The binder covered a surface made of a proline-containing loop near the target's N terminus and an adjoining helix face, where hydrophobic side chains lay among serines. The target was a retrotransposon Copia-like N-terminal domain-containing protein from the NPAAA clade, and the binder was a helical miniprotein of 93 residues.

Target sequence: MSSTTQSLKITDPRSPFFLHPSDHPSVILTTVLLHGQTNYENWAKLMRNALKAKNKLDFILGNAIAPTDKASDEAYAWSLCNSMINSWIHNTIDPKLKSYIKCFETAKGLWDDLKE

Starting binder sequence: SLEDDDDDDEGLTEEEKAEKLKRRRARNRKYFKEILKQWLKAIKKQKPKTEEELKKQLENAEFLLKFAPSEELKKEIRAFIKEVEKKIKELQQ

Computed backbone of the complex, before any changes:
Amino acid sequence: MSSTTQSLKITDPRSPFFLHPSDHPSVILTTVLLHGQTNYENWAKLMRNALKAKNKLDFILGNAIAPTDKASDEAYAWSLCNSMINSWIHNTIDPKLKSYIKCFETAKGLWDDLKE
Amino acid sequence: SLEDDDDDDEGLTEEEKAEKLKRRRARNRKYFKEILKQWLKAIKKQKPKTEEELKKQLENAEFLLKFAPSEELKKEIRAFIKEVEKKIKELQQ
Repeated sequence: MSSTTQSLKITDPRSPFFLHPSDHPSVILTTVLLHGQTNYENWAKLMRNALKAKNKLDFILGNAIAPTDKASDEAYAWSLCNSMINSWIHNTIDPKLKSYIKCFETAKGLWDDLKE
Repeated sequence: SLEDDDDDDEGLTEEEKAEKLKRRRARNRKYFKEILKQWLKAIKKQKPKTEEELKKQLENAEFLLKFAPSEELKKEIRAFIKEVEKKIKELQQ
């Protein structure tokens, strides 16, 4: 079911690549900061729910595949969404943890690293 | 959009294919430009009070600059970046 939505035009609100005026990179998806293992499950649940509500959950699940034609508008939209989701994830991380977090090109990579 | 629901270019000349692509790109570029303009507006409305908040606002403005689809929008974002950098400098004094 979810894989067919990626073929939608980027201007279709059902597309996971759709960009909404309310989606800017300074958005705070949850006020619960990730502090470590003791609150990871609660933080992750809130983040998944928020990403699902914005139709962006597929980026951390690995289902939002980077388009192969890097000159395409779809690749631009994917890259923008991916970078924006990285920003959203970082916005919810305790500053004390930020020095331990590796740089990742993909939102899935960043998300998977935080699971550890 | 709805007018671009057909991926089949069969029967089109090379000139017609190029024109169709040009229109689609123009339409998408206008969409991206409008979205990033709205994002810039939202970021400008923030009222950061600390150096940390200002640096975050600077990061977000730089994000928009990286993806800005037109030189006109890039100039607007660069001007805002200069304003934020000035405020950071004032707090450091």

Nothing was measured in a lab: the structures and the effects of all changes were computed predictions. Each design was made from the current lead, initially the starting binder, and compared with it. Changes were carried forward only when a design became the lead.

## Design 1: E3D

E3D made no appreciable difference to the calculation. The binder's Glu3, in its N-terminal loop, had no steady target contact, and the shorter aspartate only grazed target Lys9. A salt bridge from binder Arg24 to target Glu74 disappeared, which suggested that it was dispensable.

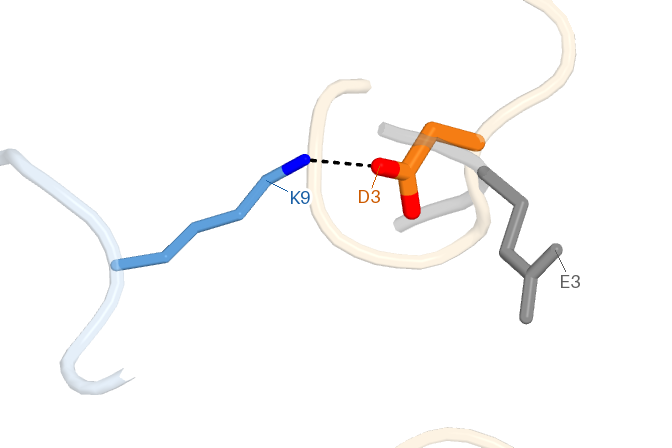
E3D is shown with the old side chain in gray, the new one in orange and target Lys9 in blue. The close-ups each come from a single predicted structure, whose polar contacts are dashed; only those that persist from model to model count as bonds in the text.

## Design 2: R24H, F63I, F67V

Together, R24H, F63I and F67V were disfavored by the calculation. On the binder's second helix, Phe63 had packed against target Pro25, Leu80, Ser83 and Met84, and Phe67 against target Tyr76, Ser79, Leu80 and Ser83. Isoleucine reached only target Ser83 and Ser87, while valine packed only against Leu80. In the first helix, binder His24 lost the salt bridge, and Trp39 traded two hydrogen bonds to the target backbone for another. Reduced packing was a plausible cause, though no change was isolated.

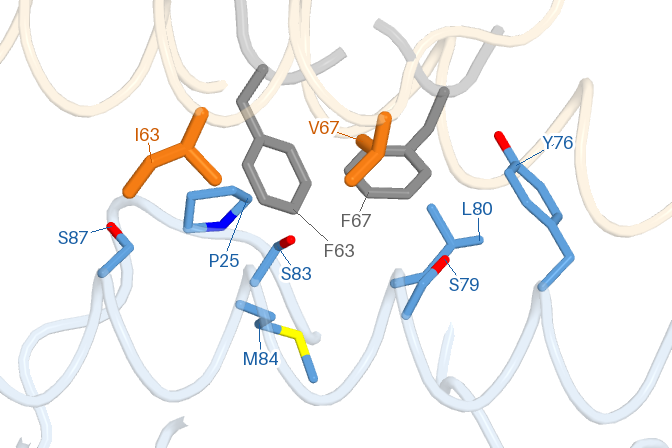
F67V and F63I are shown with target Pro25, Tyr76, Leu80, Ser83 and Met84.

## Design 3: R24Y, I35H, Q46H

R24Y, I35H and Q46H were predicted to destabilize the complex severely. Ile35, in the binder's first helix, had rested against target Leu19, His20 and Pro21. The more polar histidine instead met target Leu80 and hydrogen-bonded to the Asp23 backbone. Binder Tyr24 hydrogen-bonded to target Glu74, while binder His46 lost the bond to target Ser26. The pose shifted and binder Gln38 and Trp39 left target Pro21, suggesting a disturbed fit along the loop.

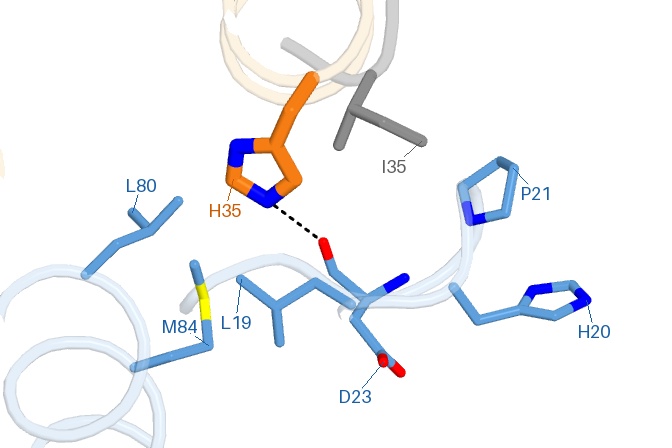
I35H is shown with target Leu19, His20, Pro21, Asp23 and Leu80.

## Design 4: F32Y, K56Q

The calculation was indifferent to F32Y with K56Q. In the binder's first helix, Phe32 had touched target Ile10, Leu19, Asp73, Tyr76 and Ala77; tyrosine kept Ile10 and Tyr76 and added Leu80. In the second helix, binder Lys56 had hydrogen-bonded to target Asn91 near the like-charged target Lys98, whereas glutamine bonded to that lysine. Removing the possible repulsion brought no net gain in this pairing.

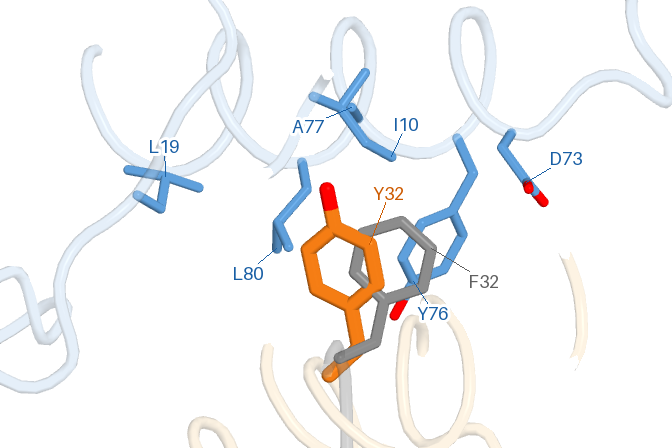
F32Y is shown among target Ile10, Leu19, Asp73, Tyr76, Ala77 and Leu80.

## Design 5: I43L, F67R

I43L with F67R was predicted to destabilize the complex. Binder position 43 only brushed the target with either side chain. Binder Arg67 gained a hydrogen bond to target Ser83 but kept only target Leu80 among the ring's packing partners. A flexible, charged chain was probably a poor substitute for a flat aromatic surface.

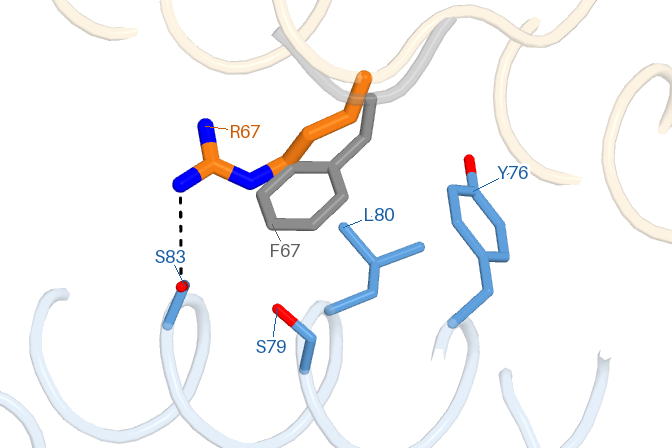
F67R is shown with target Tyr76, Ser79, Leu80 and Ser83.

## Design 6: E52Q

Predicted stability stayed about level with E52Q. Glu52, in the binder's second helix, had no lasting target contact, and its neutral counterpart scarcely reached target Pro95. Charge seemed to matter little at this edge.

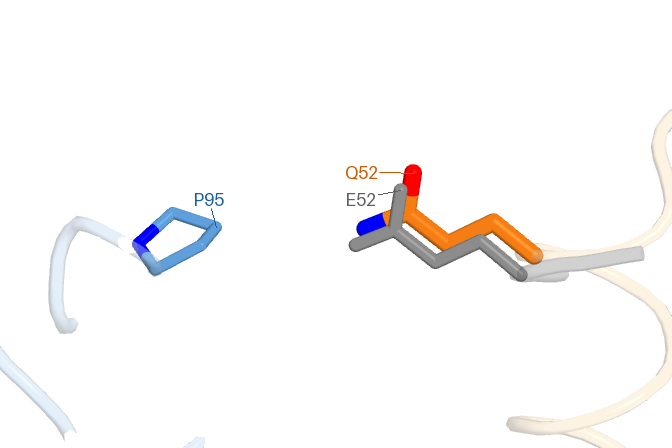
E52Q is shown beside target Pro95.

## Design 7: D5L, P69L

D5L and P69L together were neither favored nor disfavored. Both lay in binder loops. Leu5 gave up the aspartate's faint contact with target Lys9, while binder Leu69 packed against target Tyr76, which proline had only skimmed. The added hydrophobic contact did not advance the design.

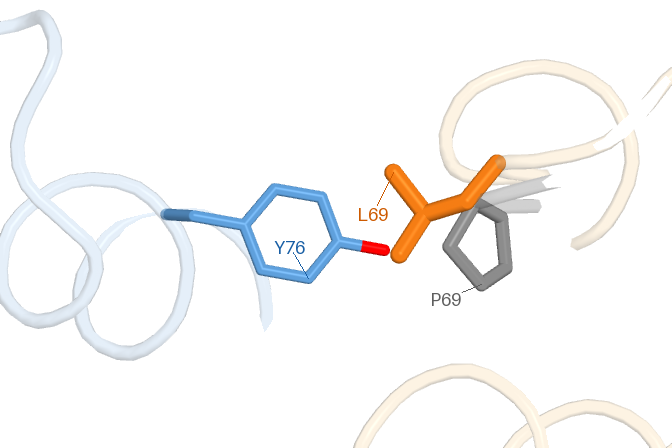
P69L is shown beside target Tyr76.

## Design 8: R25H, Y31F, F67Y

R25H, Y31F and F67Y left the prediction essentially unchanged. Binder His25 hydrogen-bonded to target Asp73, which arginine had hardly touched. Binder Phe31 still packed against target Thr11, Phe18 and Leu19 but, lacking a hydroxyl, lost the bond to the Leu19 backbone. Binder Tyr67 preserved the ring's packing and added hydrogen bonds to target Ser79 and Ser83. The gains and losses may have cancelled, or each may have been small.

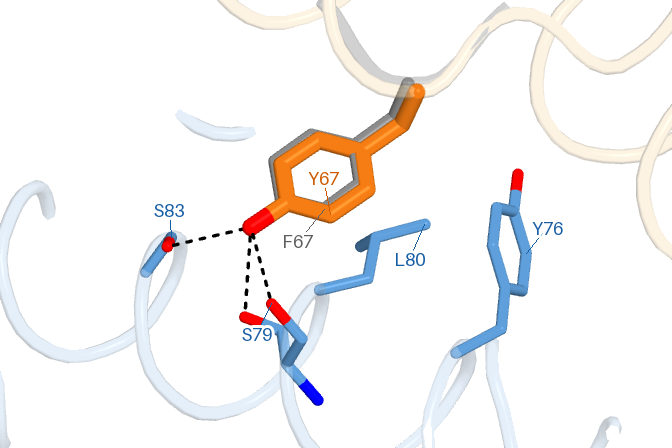
F67Y is shown with target Tyr76, Ser79, Leu80 and Ser83.

## Design 9: F32Y, Q46E, F80L

The calculation favored F32Y, Q46E and F80L, and this design became the current lead. Binder Tyr32 again packed against target Ile10, Tyr76 and Leu80. Binder Glu46 retained the hydrogen bond to target Ser26, and position 80, in the binder's third helix, had no steady target contact before or after.

Binder Ile43 gained packing against target Pro25, and binder Asn60 a hydrogen bond to target Ser26. Both had also accompanied F32Y in design 4 without benefit, so the contacts did not explain the improvement.

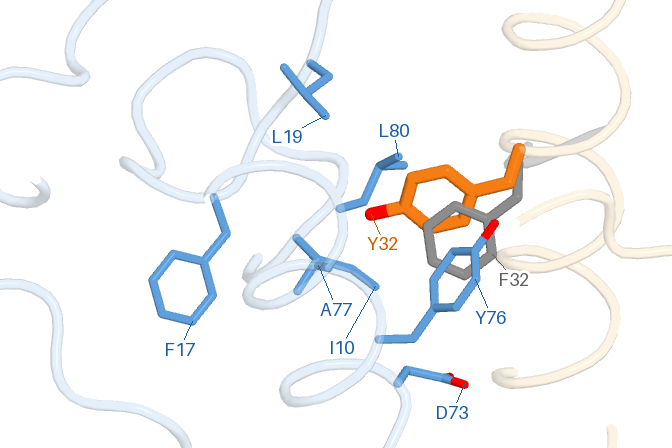
F32Y is shown among target Ile10, Phe17, Leu19, Tyr76 and Leu80.

## Design 10: E3K, Y32L

E3K with Y32L was strongly disfavored by the calculation. Binder position 3 still had no steady target contact. Binder Leu32 kept target Ile10 and Tyr76 but no longer reached Leu80, and binder Ile43 lost target Pro25. An aromatic ring probably spanned this patch better, although an effect of the charge reversal could not be excluded.

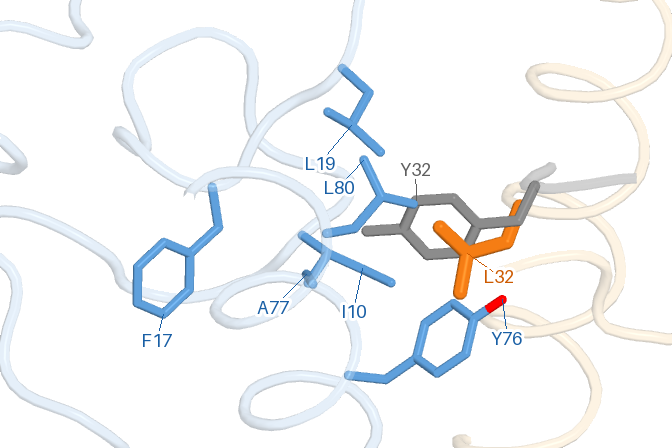
Y32L is shown among target Ile10, Phe17, Leu19, Tyr76 and Leu80.

## Design 11: D5L, F67V

Combining D5L and F67V was predicted to destabilize the complex greatly. Binder position 5 made no steady contact in either form. Binder Val67 kept the backbone hydrogen bond to target Tyr76, but its packing shrank to target Leu80 alone. Since D5L had been tolerated in design 7, loss of the ring was the likelier cause, in line with designs 2 and 5.

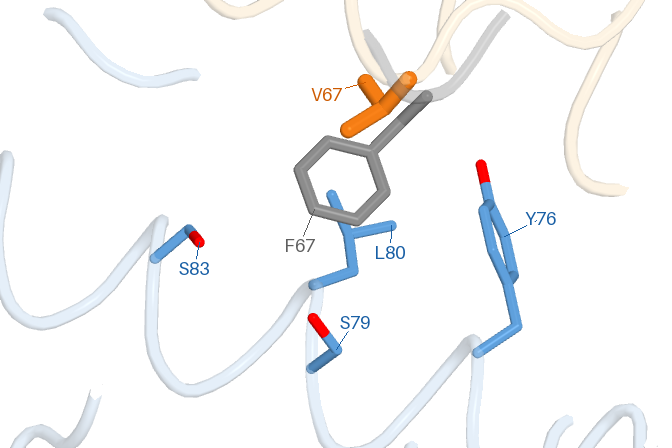
F67V is shown with target Tyr76, Ser79, Leu80 and Ser83.

## Design 12: D7E, L36F

D7E and L36F were predicted to stabilize the complex, and both entered the current lead. Binder position 7 had no steady contact either way. In the binder's first helix, Leu36 had only grazed target Tyr76 and Leu80, whereas the larger phenylalanine packed against Leu80. Binder Asn60 also gained a hydrogen bond to target Ser87. Better filling of a hydrophobic gap was a reasonable explanation, though L36F was not tested alone.

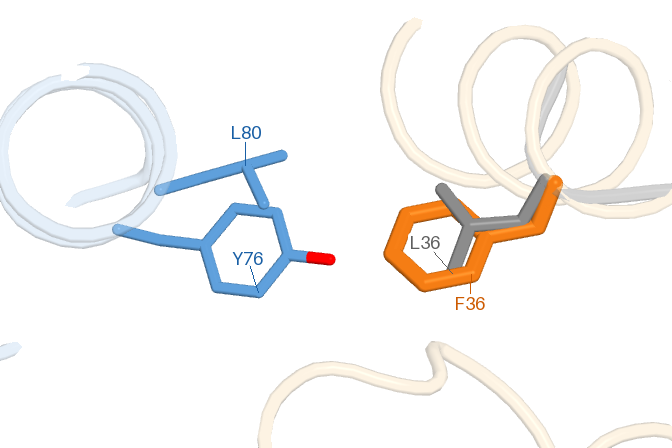
L36F is shown with target Tyr76 and Leu80.

## Design 13: F63L

On its own, F63L was favored by the calculation and joined the current lead. Binder Leu63 kept target Ser83 and Met84 but gave up the ring's contacts with Pro25 and Leu80, so the contacts alone did not account for the gain. Perhaps leucine fitted more easily now that binder Tyr32 and Phe36 also pressed against target Leu80.

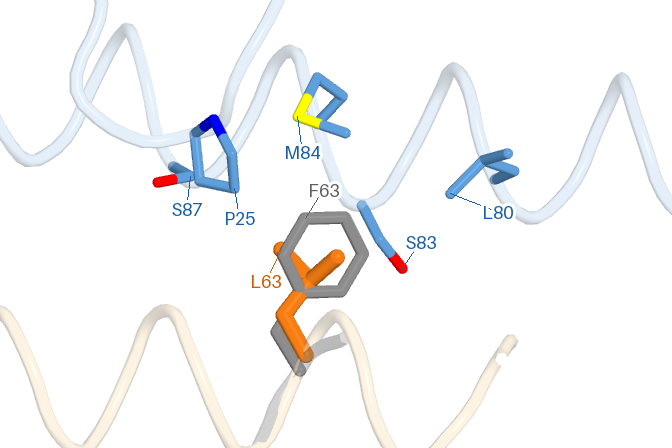
F63L is shown with target Pro25, Leu80, Ser83, Met84 and Ser87.

## Design 14: K56S

K56S had little predicted effect. Binder Lys56 had hydrogen-bonded to target Ser87 and Asn91, while the short serine only just reached Asn91. Such bonds may be worth little when water competes for them and a long side chain must be held still.

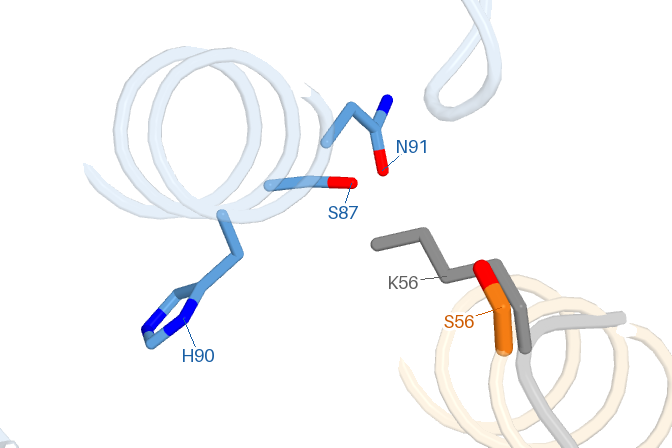
K56S is shown with target Ser87, His90 and Asn91.

## Design 15: D6V, L64N

The calculation heavily disfavored D6V with L64N. Binder Val6 lost a glancing contact with target Lys9. In the second helix, binder Asn64 touched target Pro25 as leucine had and added hydrogen bonds to target Ser83 and Ser87, while binder Ile43 lost its packing against the proline. Burying an amide in place of a hydrophobic group may have cost more than the new bonds returned, though neither change was isolated.

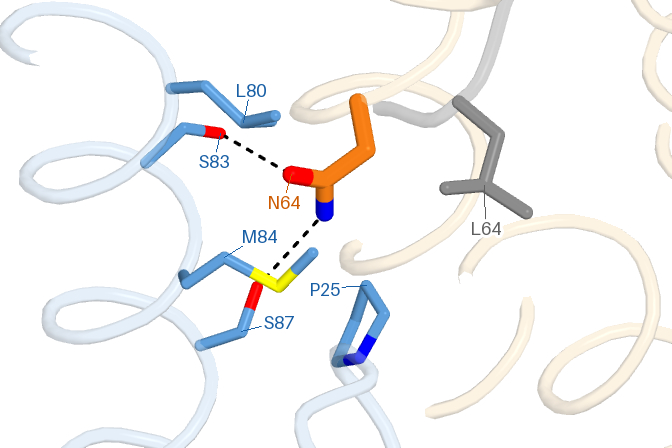
L64N is shown with target Pro25, Leu80, Ser83, Met84 and Ser87.

## Design 16: N60A, F67Y

With N60A and F67Y, the complex was predicted to be about as stable as before. Binder Ala60 stayed against target Pro25 but lost the hydrogen bonds to Ser26 and Ser87. Binder Tyr67 again kept the ring's packing and bonded to target Ser79 and Ser83. As in design 8, tyrosine appeared acceptable there, with no demonstrated advantage.

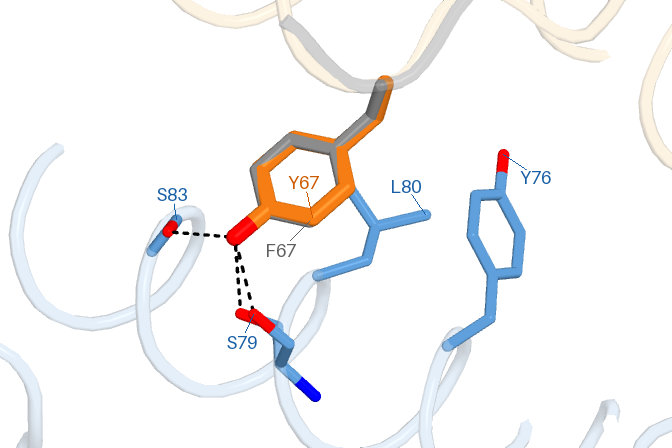
F67Y is shown with target Tyr76, Ser79, Leu80 and Ser83.

## Design 17: Q38K, K56R, L63E

Q38K, K56R and L63E were jointly disfavored by the calculation. Binder Lys38 preserved the contact with target Pro21. Binder Arg56 packed against target His90 and Asn91 and kept the bond to Asn91, but lost that to Ser87 and lay near the positive target Lys98. Binder Glu63 exchanged leucine's packing for a hydrogen bond to target Ser83. A charge at this formerly hydrophobic position was a likely burden, possibly compounded by repulsion at the arginine.

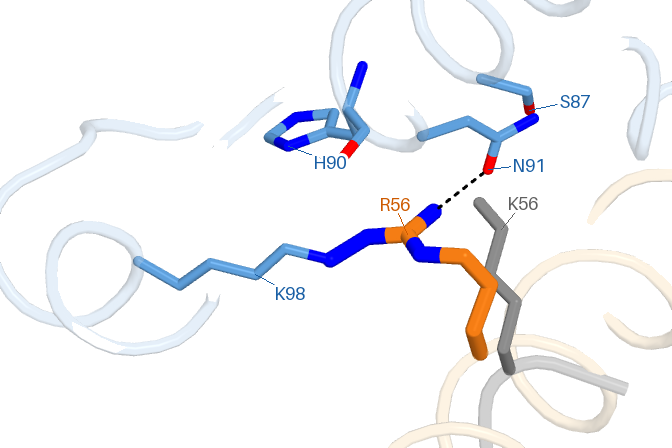
K56R is shown with target Ser87, His90, Asn91 and Lys98.

## Design 18: W39Y

W39Y proved roughly neutral in the calculation. Binder Trp39 had packed against target Leu19, Pro21, Asp23, His24, Leu80 and Met84, and hydrogen-bonded to the backbone of His20 and Pro21. Tyrosine lost target Leu19, Leu80 and the Pro21 bond but retained the rest. A smaller aromatic ring with a hydrogen-bond donor was apparently sufficient.

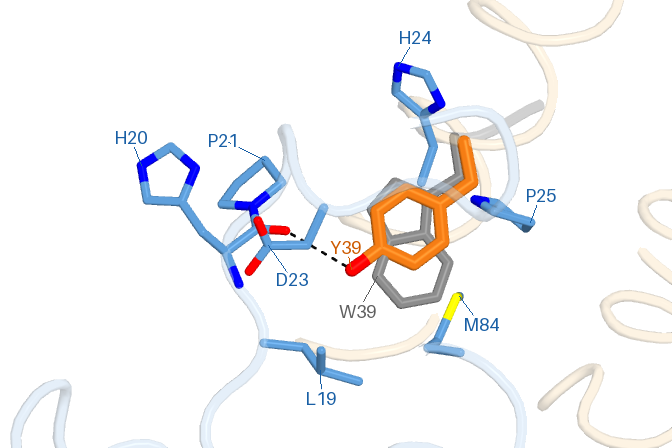
W39Y is shown with target Leu19, His20, Pro21, Asp23, His24 and Met84.

## Design 19: D5Q, I43F, E46A

D5Q, I43F and E46A were predicted to destabilize the complex. In the current lead, binder Asp5 lay against target Lys9, binder Ile43 packed against target Pro25, and binder Glu46 hydrogen-bonded to target Ser26. None of the replacements held a steady contact, so any of these losses could have contributed.

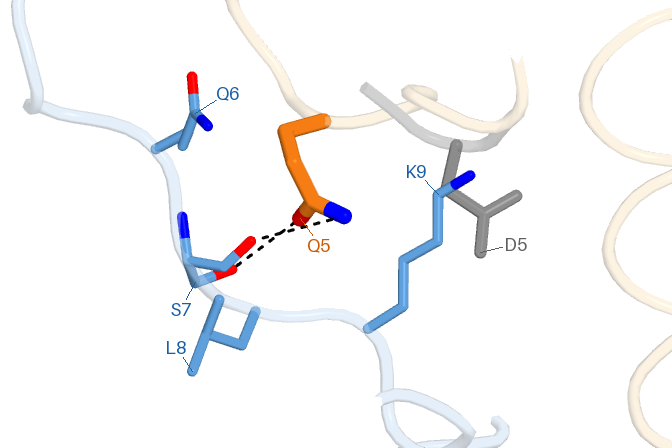
D5Q is shown with target Gln6, Ser7, Leu8 and Lys9, with the old binder laid onto the new pose.

## The resulting binder and the target's preferences

Design 13 was the best overall, and the calculation strongly favored it over the starting binder. It carried D7E, F32Y, L36F, Q46E, F63L and F80L.

Final binder sequence: SLEDDDEDDEGLTEEEKAEKLKRRRARNRKYYKEIFKQWLKAIKKEKPKTEEELKKQLENAELLLKFAPSEELKKEIRALIKEVEKKIKELQQ

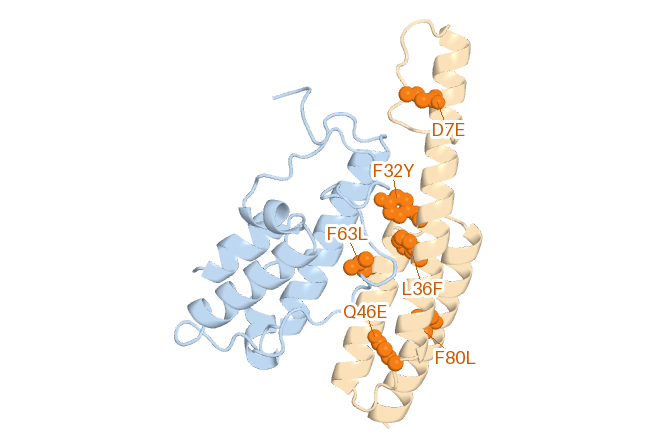
The final complex is shown with the target in pale blue, the binder in pale orange and side chains that differ from the start as orange spheres.

The predictions favored aromatic packing around target Tyr76 and Leu80, supplied by binder Tyr32, Phe36 and either phenylalanine or tyrosine at position 67. Against target Ser83 and Met84, they preferred leucine to phenylalanine at binder position 63, the only gain traced to a single change. The target's loop was covered by the binder's aromatic residue at 31, Ile35, tryptophan or tyrosine at 39, and the hydrophobic pair Ile43 and Leu64. A polar side chain at binder position 46 maintained a hydrogen bond to target Ser26, while binder positions 52 and 56 tolerated neutral polar replacements.

The disfavored designs, all with several changes, argued against removing the rings at binder positions 32 and 67, placing polar or charged groups at 35, 63 or 64, and giving up the contacts at 43 and 46. Across these predictions, well-fitted hydrophobic packing was a better guide than additional hydrogen bonds.